# Minibinder design review: a SnoaL-like domain-containing protein

A tyrosine sits among isoleucines on a β-sheet face of the target, a SnoaL-like domain-containing protein. Around this largely hydrophobic patch lie aspartates, backbone hydrogen-bonding groups and a loop of alanines and valine. All structures and binding effects described here were predicted by computation, and none was measured in the laboratory.

Target sequence: MNKYQKLLHETYVLTGEGKLDAFKTYLSKNVSWTEAAVFPYAGTYIGPDEVVKNVHERLGTEWDDYSAKDEIYAFNNNTVIVYGKYSGTYKATGKSFIADFCHLYKFDENDKVKKFIQIVDSATVNEVLS

Starting minibinder, 72 residues: MSLEEIYRAKLRQLLDELESARREFEEPGGKSGNEETRIIIEAIVRILNKQKETLYEIYERKKREERRRRGQ

Folding the sequences together gives this model.
């Protein structure tokens, strides 16, 4: 198994379990983390603390049964793209969704994530927000 | 900034994301399985088209709301 696939699968497990302090250890100190432009948490966040604060803590607070399942991996040197599916229930509306994602990761020389870009089926996600 | 300028800026960001993803997996020196790479590229295209549709719908909704506030 590719070393980056092992690392990234663990990150999906950790965030799914709410183990955010452990998750942050997989990120470089200056990671650039971009949530898709039309996603509820849209923005580019710099550094592990800003990522967790603006994304993962909100996912845990605002959604029930949030899940990101990593299904297919493609590799090019230190770049990885993961295809998978998000699912969850938005607490405020009680509506559930399943949406396709692709995540682009770049790793630094210490095998930490230095760049993340989310690509997600925003239409499906936005349907459950109201 | 005008609603049109905001829409164009977000569309440019989406197109840049598509180009970045395509470039990463079409460059020489990459070593990926043909099937996995094809599936992911097709998924990226499909998903980015849905993002573009969502952005357009948001822009149209905001344009209607702006007209309603100013047209009364």

The binder began with two helices against this face. Helix 2 ran from target Ile72 past target Tyr83 to target Val38, while helix 1 placed binder Glu24 and Phe25 near target Asn76. Each round was built on and compared with the baseline, the best design up to that point. Below, residues belong to the binder unless marked as the target's.

## The rim around target Ser122 and Ala37

Round 1 introduced Q51E, and predicted affinity increased greatly. On helix 2, Gln51 had touched target Val38 and hydrogen-bonded to the backbone of target Val120. Glu51 instead bonded to both the backbone and side chain of target Ser122. A carboxylate can accept hydrogen bonds from an amide and a hydroxyl together, which probably explained the gain. Lys10 also acquired a bond to the backbone of target Ala37. Q51E entered the baseline.

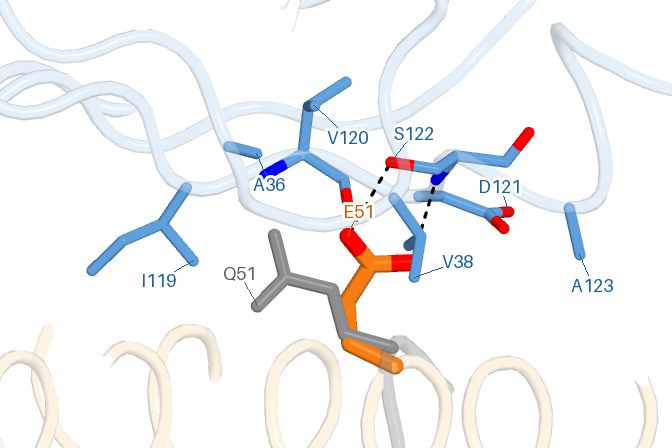
Q51E near target Val38, Val120 and Ser122, with the old side chain gray, the new one orange and target residues blue. Each close-up shows one of several predicted models, with close polar atoms joined by dashes; the text goes by what most predictions agree on, which may be fewer bonds.

Round 2 paired K10L with G30N and ranked far worse. Leu10 on helix 1 still touched target Ala37, but its side chain could not donate lysine's hydrogen bond. Loop position 30 only grazed the target either way. The lost bond was a plausible cause, although replacing a flexible glycine may also have mattered.

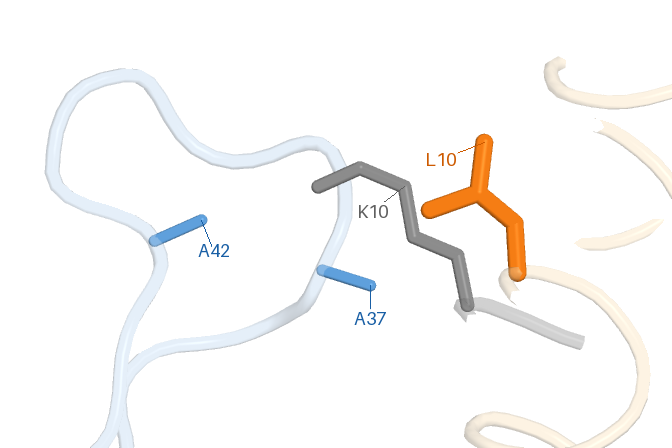
K10L beside target Ala37 and Ala42.

## The central sheet and its flanks

In round 3, I40M and I44M came out far behind in the prediction. Both methionines on helix 2 retained the isoleucines' partners, including target Ile81, and Met40 added target Val82. However, Glu36 lost target Ile72, and Lys50 lost a hydrogen bond to target Thr124. The longer, more flexible side chains may have disturbed how the helix sat.

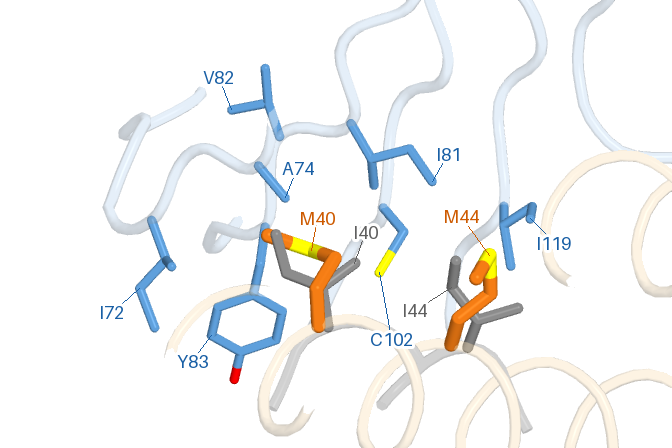
I40M and I44M against target Ile81, Tyr83, Cys102 and Ile119.

Round 4 combined K10E and L55M, and predicted affinity decreased sharply. Lys10 had bonded to target Ala37, and Leu55 on helix 2 had rested on target Val38. Glutamate is a poor partner for a backbone carbonyl, but the variant had no reliable binding arrangement in which to assess either substitution.

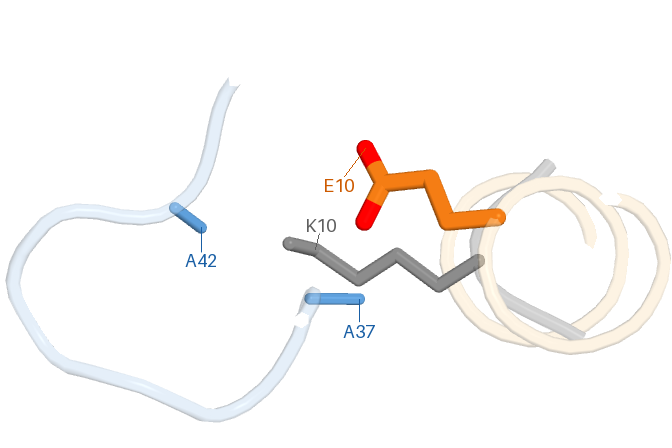
K10E near target Ala37 and Ala42.

Q13L and I47R, in round 5, were expected to hurt binding severely. Gln13 on helix 1 had touched target Ala37, while Ile47 on helix 2 had lain against target Asp100, Phe101, Ile119 and Val120. The new complex was too uncertain to interpret, though burying a long, charged arginine there would probably be costly.

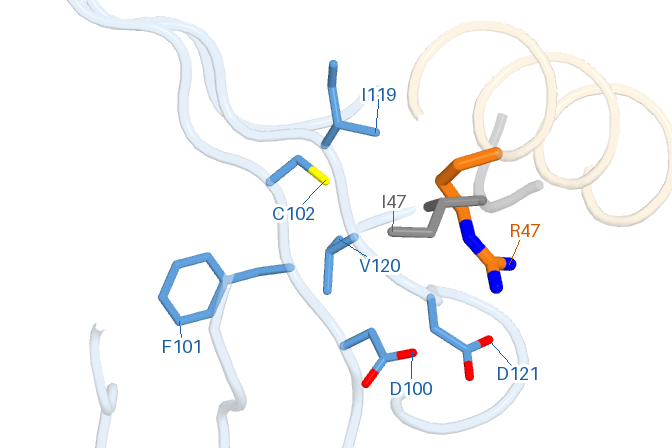
I47R among target Asp100, Phe101, Ile119 and Val120.

Round 6 tried F25W with E36Y and ranked far worse. Phe25 had covered a patch including target Ala74, Phe75 and Ile81, and Glu36, early in helix 2, had met target Ile72. Either larger side chain might have crowded the interface, but the binder could not be placed with confidence.

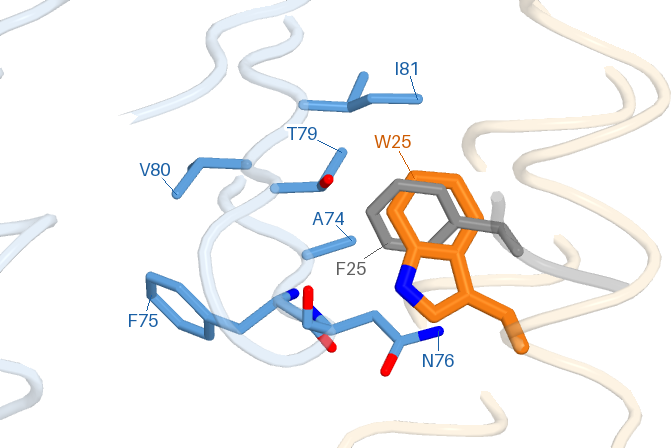
F25W beside target Ala74, Phe75, Asn76 and Ile81.

With T37N and I44V in round 7, predicted affinity increased, and both joined the baseline. Position 37 on helix 2 only brushed target Ala74 before and after. Val44 kept target Cys102 but gave up target Ile81 and Ile119. Elsewhere, Glu24 gained a hydrogen bond to target Asn76 and Thr54 regained contact with target Val38, while Lys50 lost its bond to target Thr124. A smaller branched residue may have let the helix settle better, although neither substitution was tested alone.

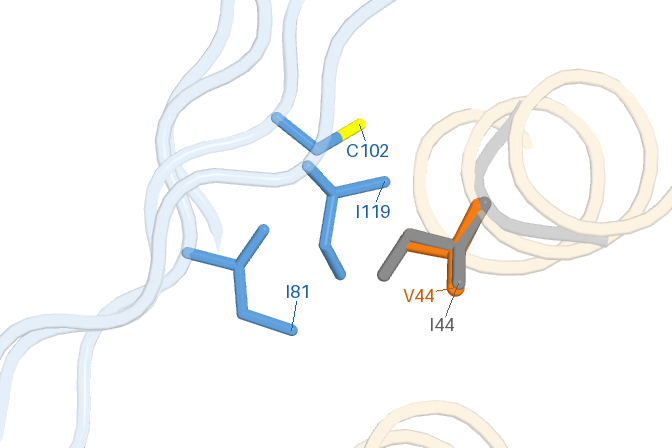
I44V facing target Ile81, Cys102 and Ile119.

## Polar contacts around the edge

Round 8 brought K10V and E51S, which were expected to reduce affinity greatly. No dependable complex emerged. Valine could not supply Lys10's hydrogen bond to target Ala37, and serine was probably too short to reproduce Glu51's bonds to target Ser122.

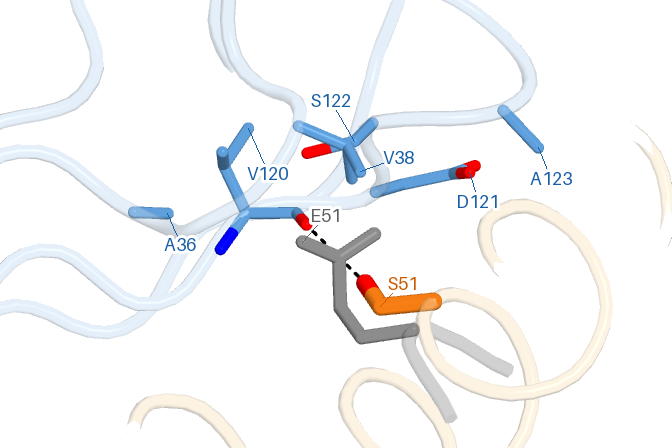
E51S near target Val38, Val120 and Ser122.

E24S with R46L fell far behind in the prediction for round 9. Glu24 had hydrogen-bonded to target Asn76 and formed a salt bridge with target Lys106, while Arg46 on helix 2 had paired with target Asp100. Both binder charges were removed at once and the resulting placement was uncertain, so their contributions could not be separated.

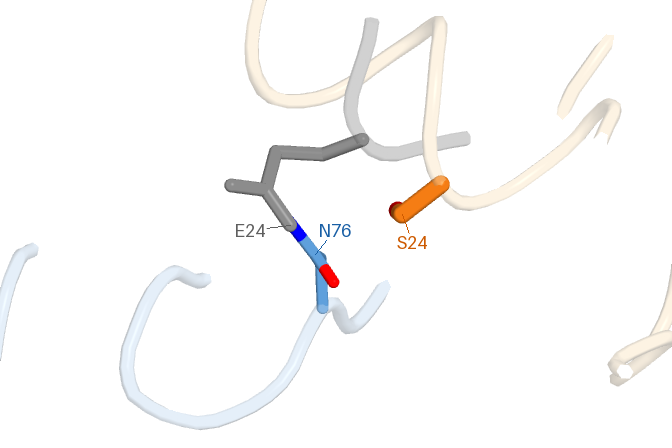
E24S near target Asn76, with the old binder overlaid on the new pose.

Round 10 tested E51D and Y56K, and predicted affinity decreased steeply. Tyr56 on helix 2 had made no consistent target contact, and the variant's contacts could not be established. Aspartate kept glutamate's charge but may have lacked the reach for target Ser122. Losing the tyrosine could also have affected the binder's own fold.

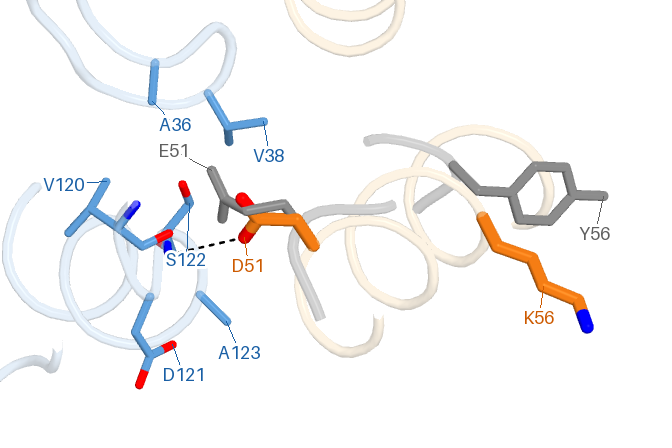
E51D and Y56K, with target Val38, Asp121 and Ser122.

In round 11, E36D and K50R ranked worse. Asp36 still touched target Ile72. Arg50 on helix 2 preserved lysine's salt bridge to target Asp121 but no longer nestled against that residue. These small differences did not clearly explain the decline.

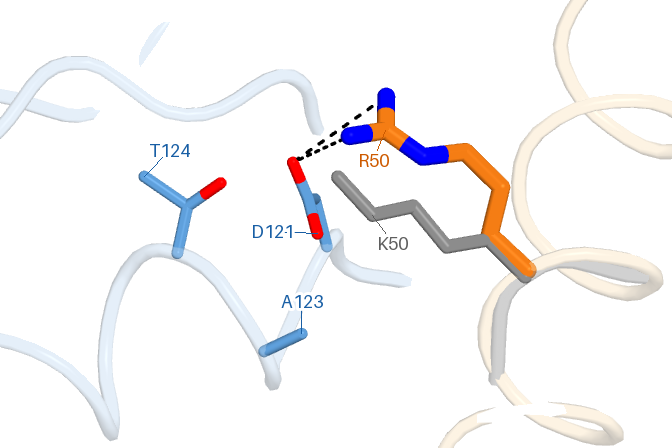
K50R beside target Asp121, Ala123 and Thr124.

## Helix 1 and the target's Val38 and Asn76 regions

Round 12 made Q13R and L55F, a pair expected to hurt binding substantially. Gln13 and Leu55 had contacted target Ala37 and Val38, respectively. That loop may have had little room for bulkier neighbors, but no trustworthy arrangement was available to confirm this.

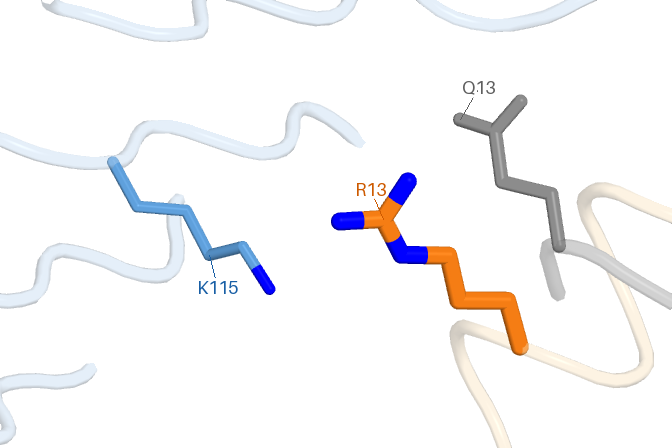
Q13R near target Lys115, with the old binder superimposed on the new pose.

L14M and E24F came out ahead in the prediction for round 13 and were carried forward. On helix 1, Leu14 had only skimmed target Ala37, whereas Met14 lay against target Val38. Phe24 gave up the salt bridge to target Lys106, kept its backbone bond to target Asn76, and spread over target Ala74, Phe75, Val80 and Ile81, largely taking over from Phe25. Gln13 and Glu27 gained hydrogen bonds to target Glu35 and Asn76, respectively. Better hydrophobic packing at either substituted position could have accounted for the gain.

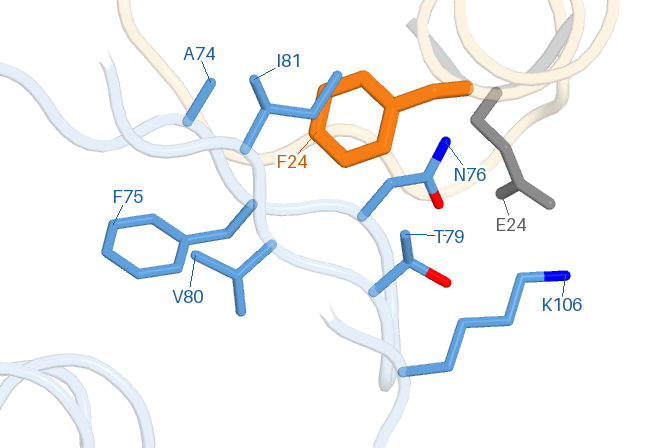
E24F among target Phe75, Asn76, Ile81 and Lys106.

## Target Asp121 and the Phe75 strand

Round 14 tested K50R alone, and predicted affinity was essentially unchanged. Arg50 retained the packing and salt bridge with target Asp121 but lacked the bond to target Thr124, which Lys50 made in this baseline. That bond therefore seemed dispensable, and E36D became the likelier cause of round 11's decline, albeit on a different baseline. Lys50 stayed.

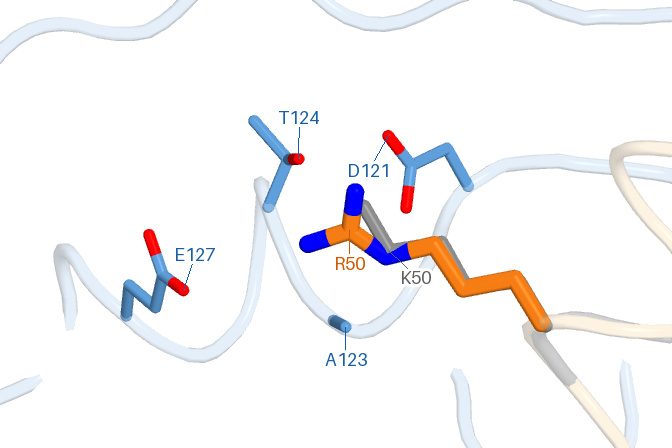
K50R with target Asp121, Thr124 and Glu127.

In round 15, F24N and G29H ranked about level with the baseline and were not adopted. Asn24 kept the backbone bond to target Asn76 and contact with target Thr79, while loop residue His29 made no lasting contact. Phe25 returned to target Ala74, Phe75 and Asn76. This suggested that either phenylalanine could cover the patch, and that Met14 may have contributed to round 13's gain.

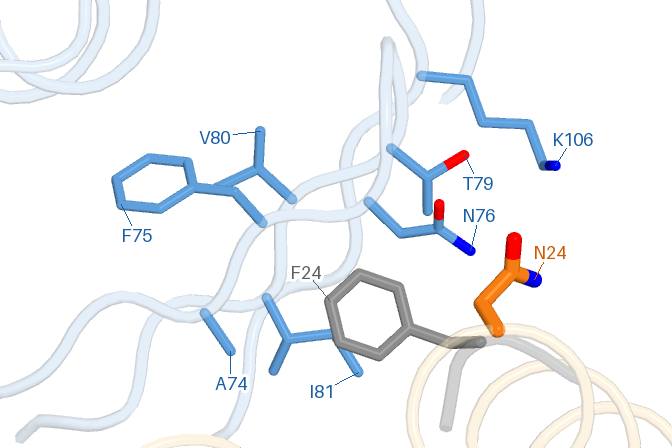
F24N near target Phe75, Asn76 and Thr79.

## The surface around target Ile119

I47V, alone in round 16, was expected to reduce affinity. Val47 held on to target Ile119 and Val120 but no longer reached target Asp100 and Phe101. Unlike position 44, this site apparently needed isoleucine's extra carbon to fill the space.

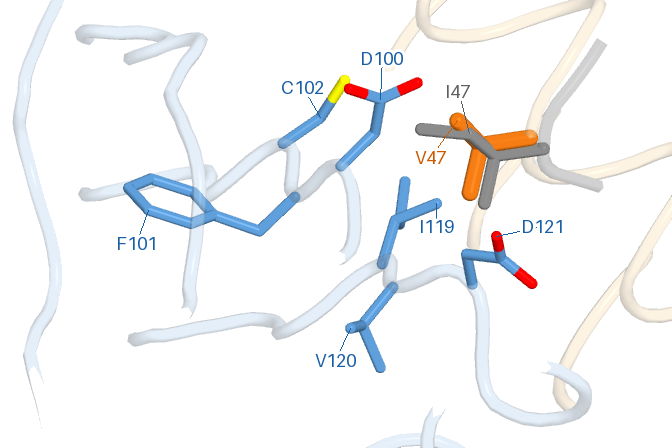
I47V against target Asp100, Phe101, Ile119 and Val120.

Round 17 combined E17F and S32P, and predicted affinity decreased. On helix 1, Phe17 added target Cys102 and Leu104 to glutamate's contacts with target Ile117 and Ile119. In the loop, Pro32 lost serine's contact with target Ala74 and its hydrogen bond to the backbone of target Phe75. Lys31 lost its backbone pairing there too. Proline may have distorted the loop enough to outweigh the added packing, though neither substitution was isolated.

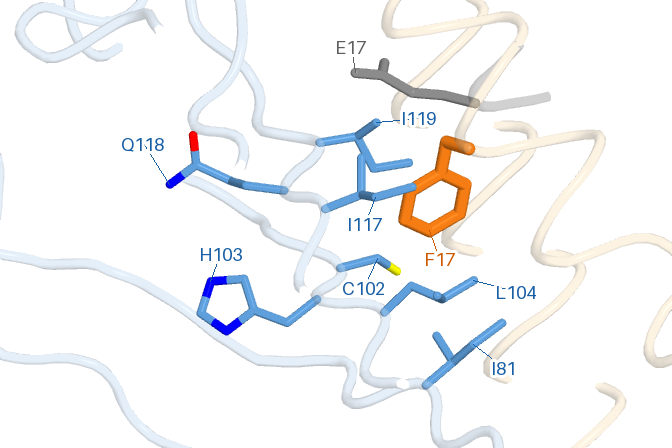
E17F beside target Cys102, Leu104, Ile117 and Ile119.

## The whole interface

The best design was the round 13 variant, carrying L14M, E24F, T37N, I44V and Q51E. It ranked far better than the start, and its interface was predicted with confidence.

Final sequence: MSLEEIYRAKLRQMLDELESARRFFEEPGGKSGNEENRIIIEAVVRILNKEKETLYEIYERKKREERRRRGQ

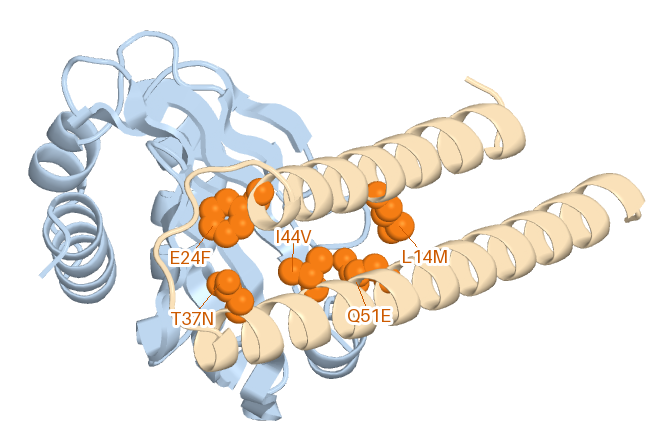
The final complex, with the target pale blue, the binder pale orange and side chains that differ from the start as orange spheres.

The predictions favored branched hydrophobic side chains along helix 2: isoleucine at 40 against target Tyr83, compact valine at 44 over target Cys102, and isoleucine rather than valine at 47. The clearest polar preference was glutamate at 51, reaching target Ser122. Lysine or arginine served at 50 opposite target Asp121, and a phenylalanine at 24 or 25 covered the patch around target Phe75.

Paired substitutions gave less certain support for keeping Met14 and Leu55 on target Val38, Glu36 by target Ile72, Arg46 by target Asp100, and Lys10 and Ser32 as donors to the target's backbone. With the same caveat, the predictions disfavored methionines at 40 and 44, arginine at 47, shorter side chains at 51, tryptophan at 25 and proline at 32.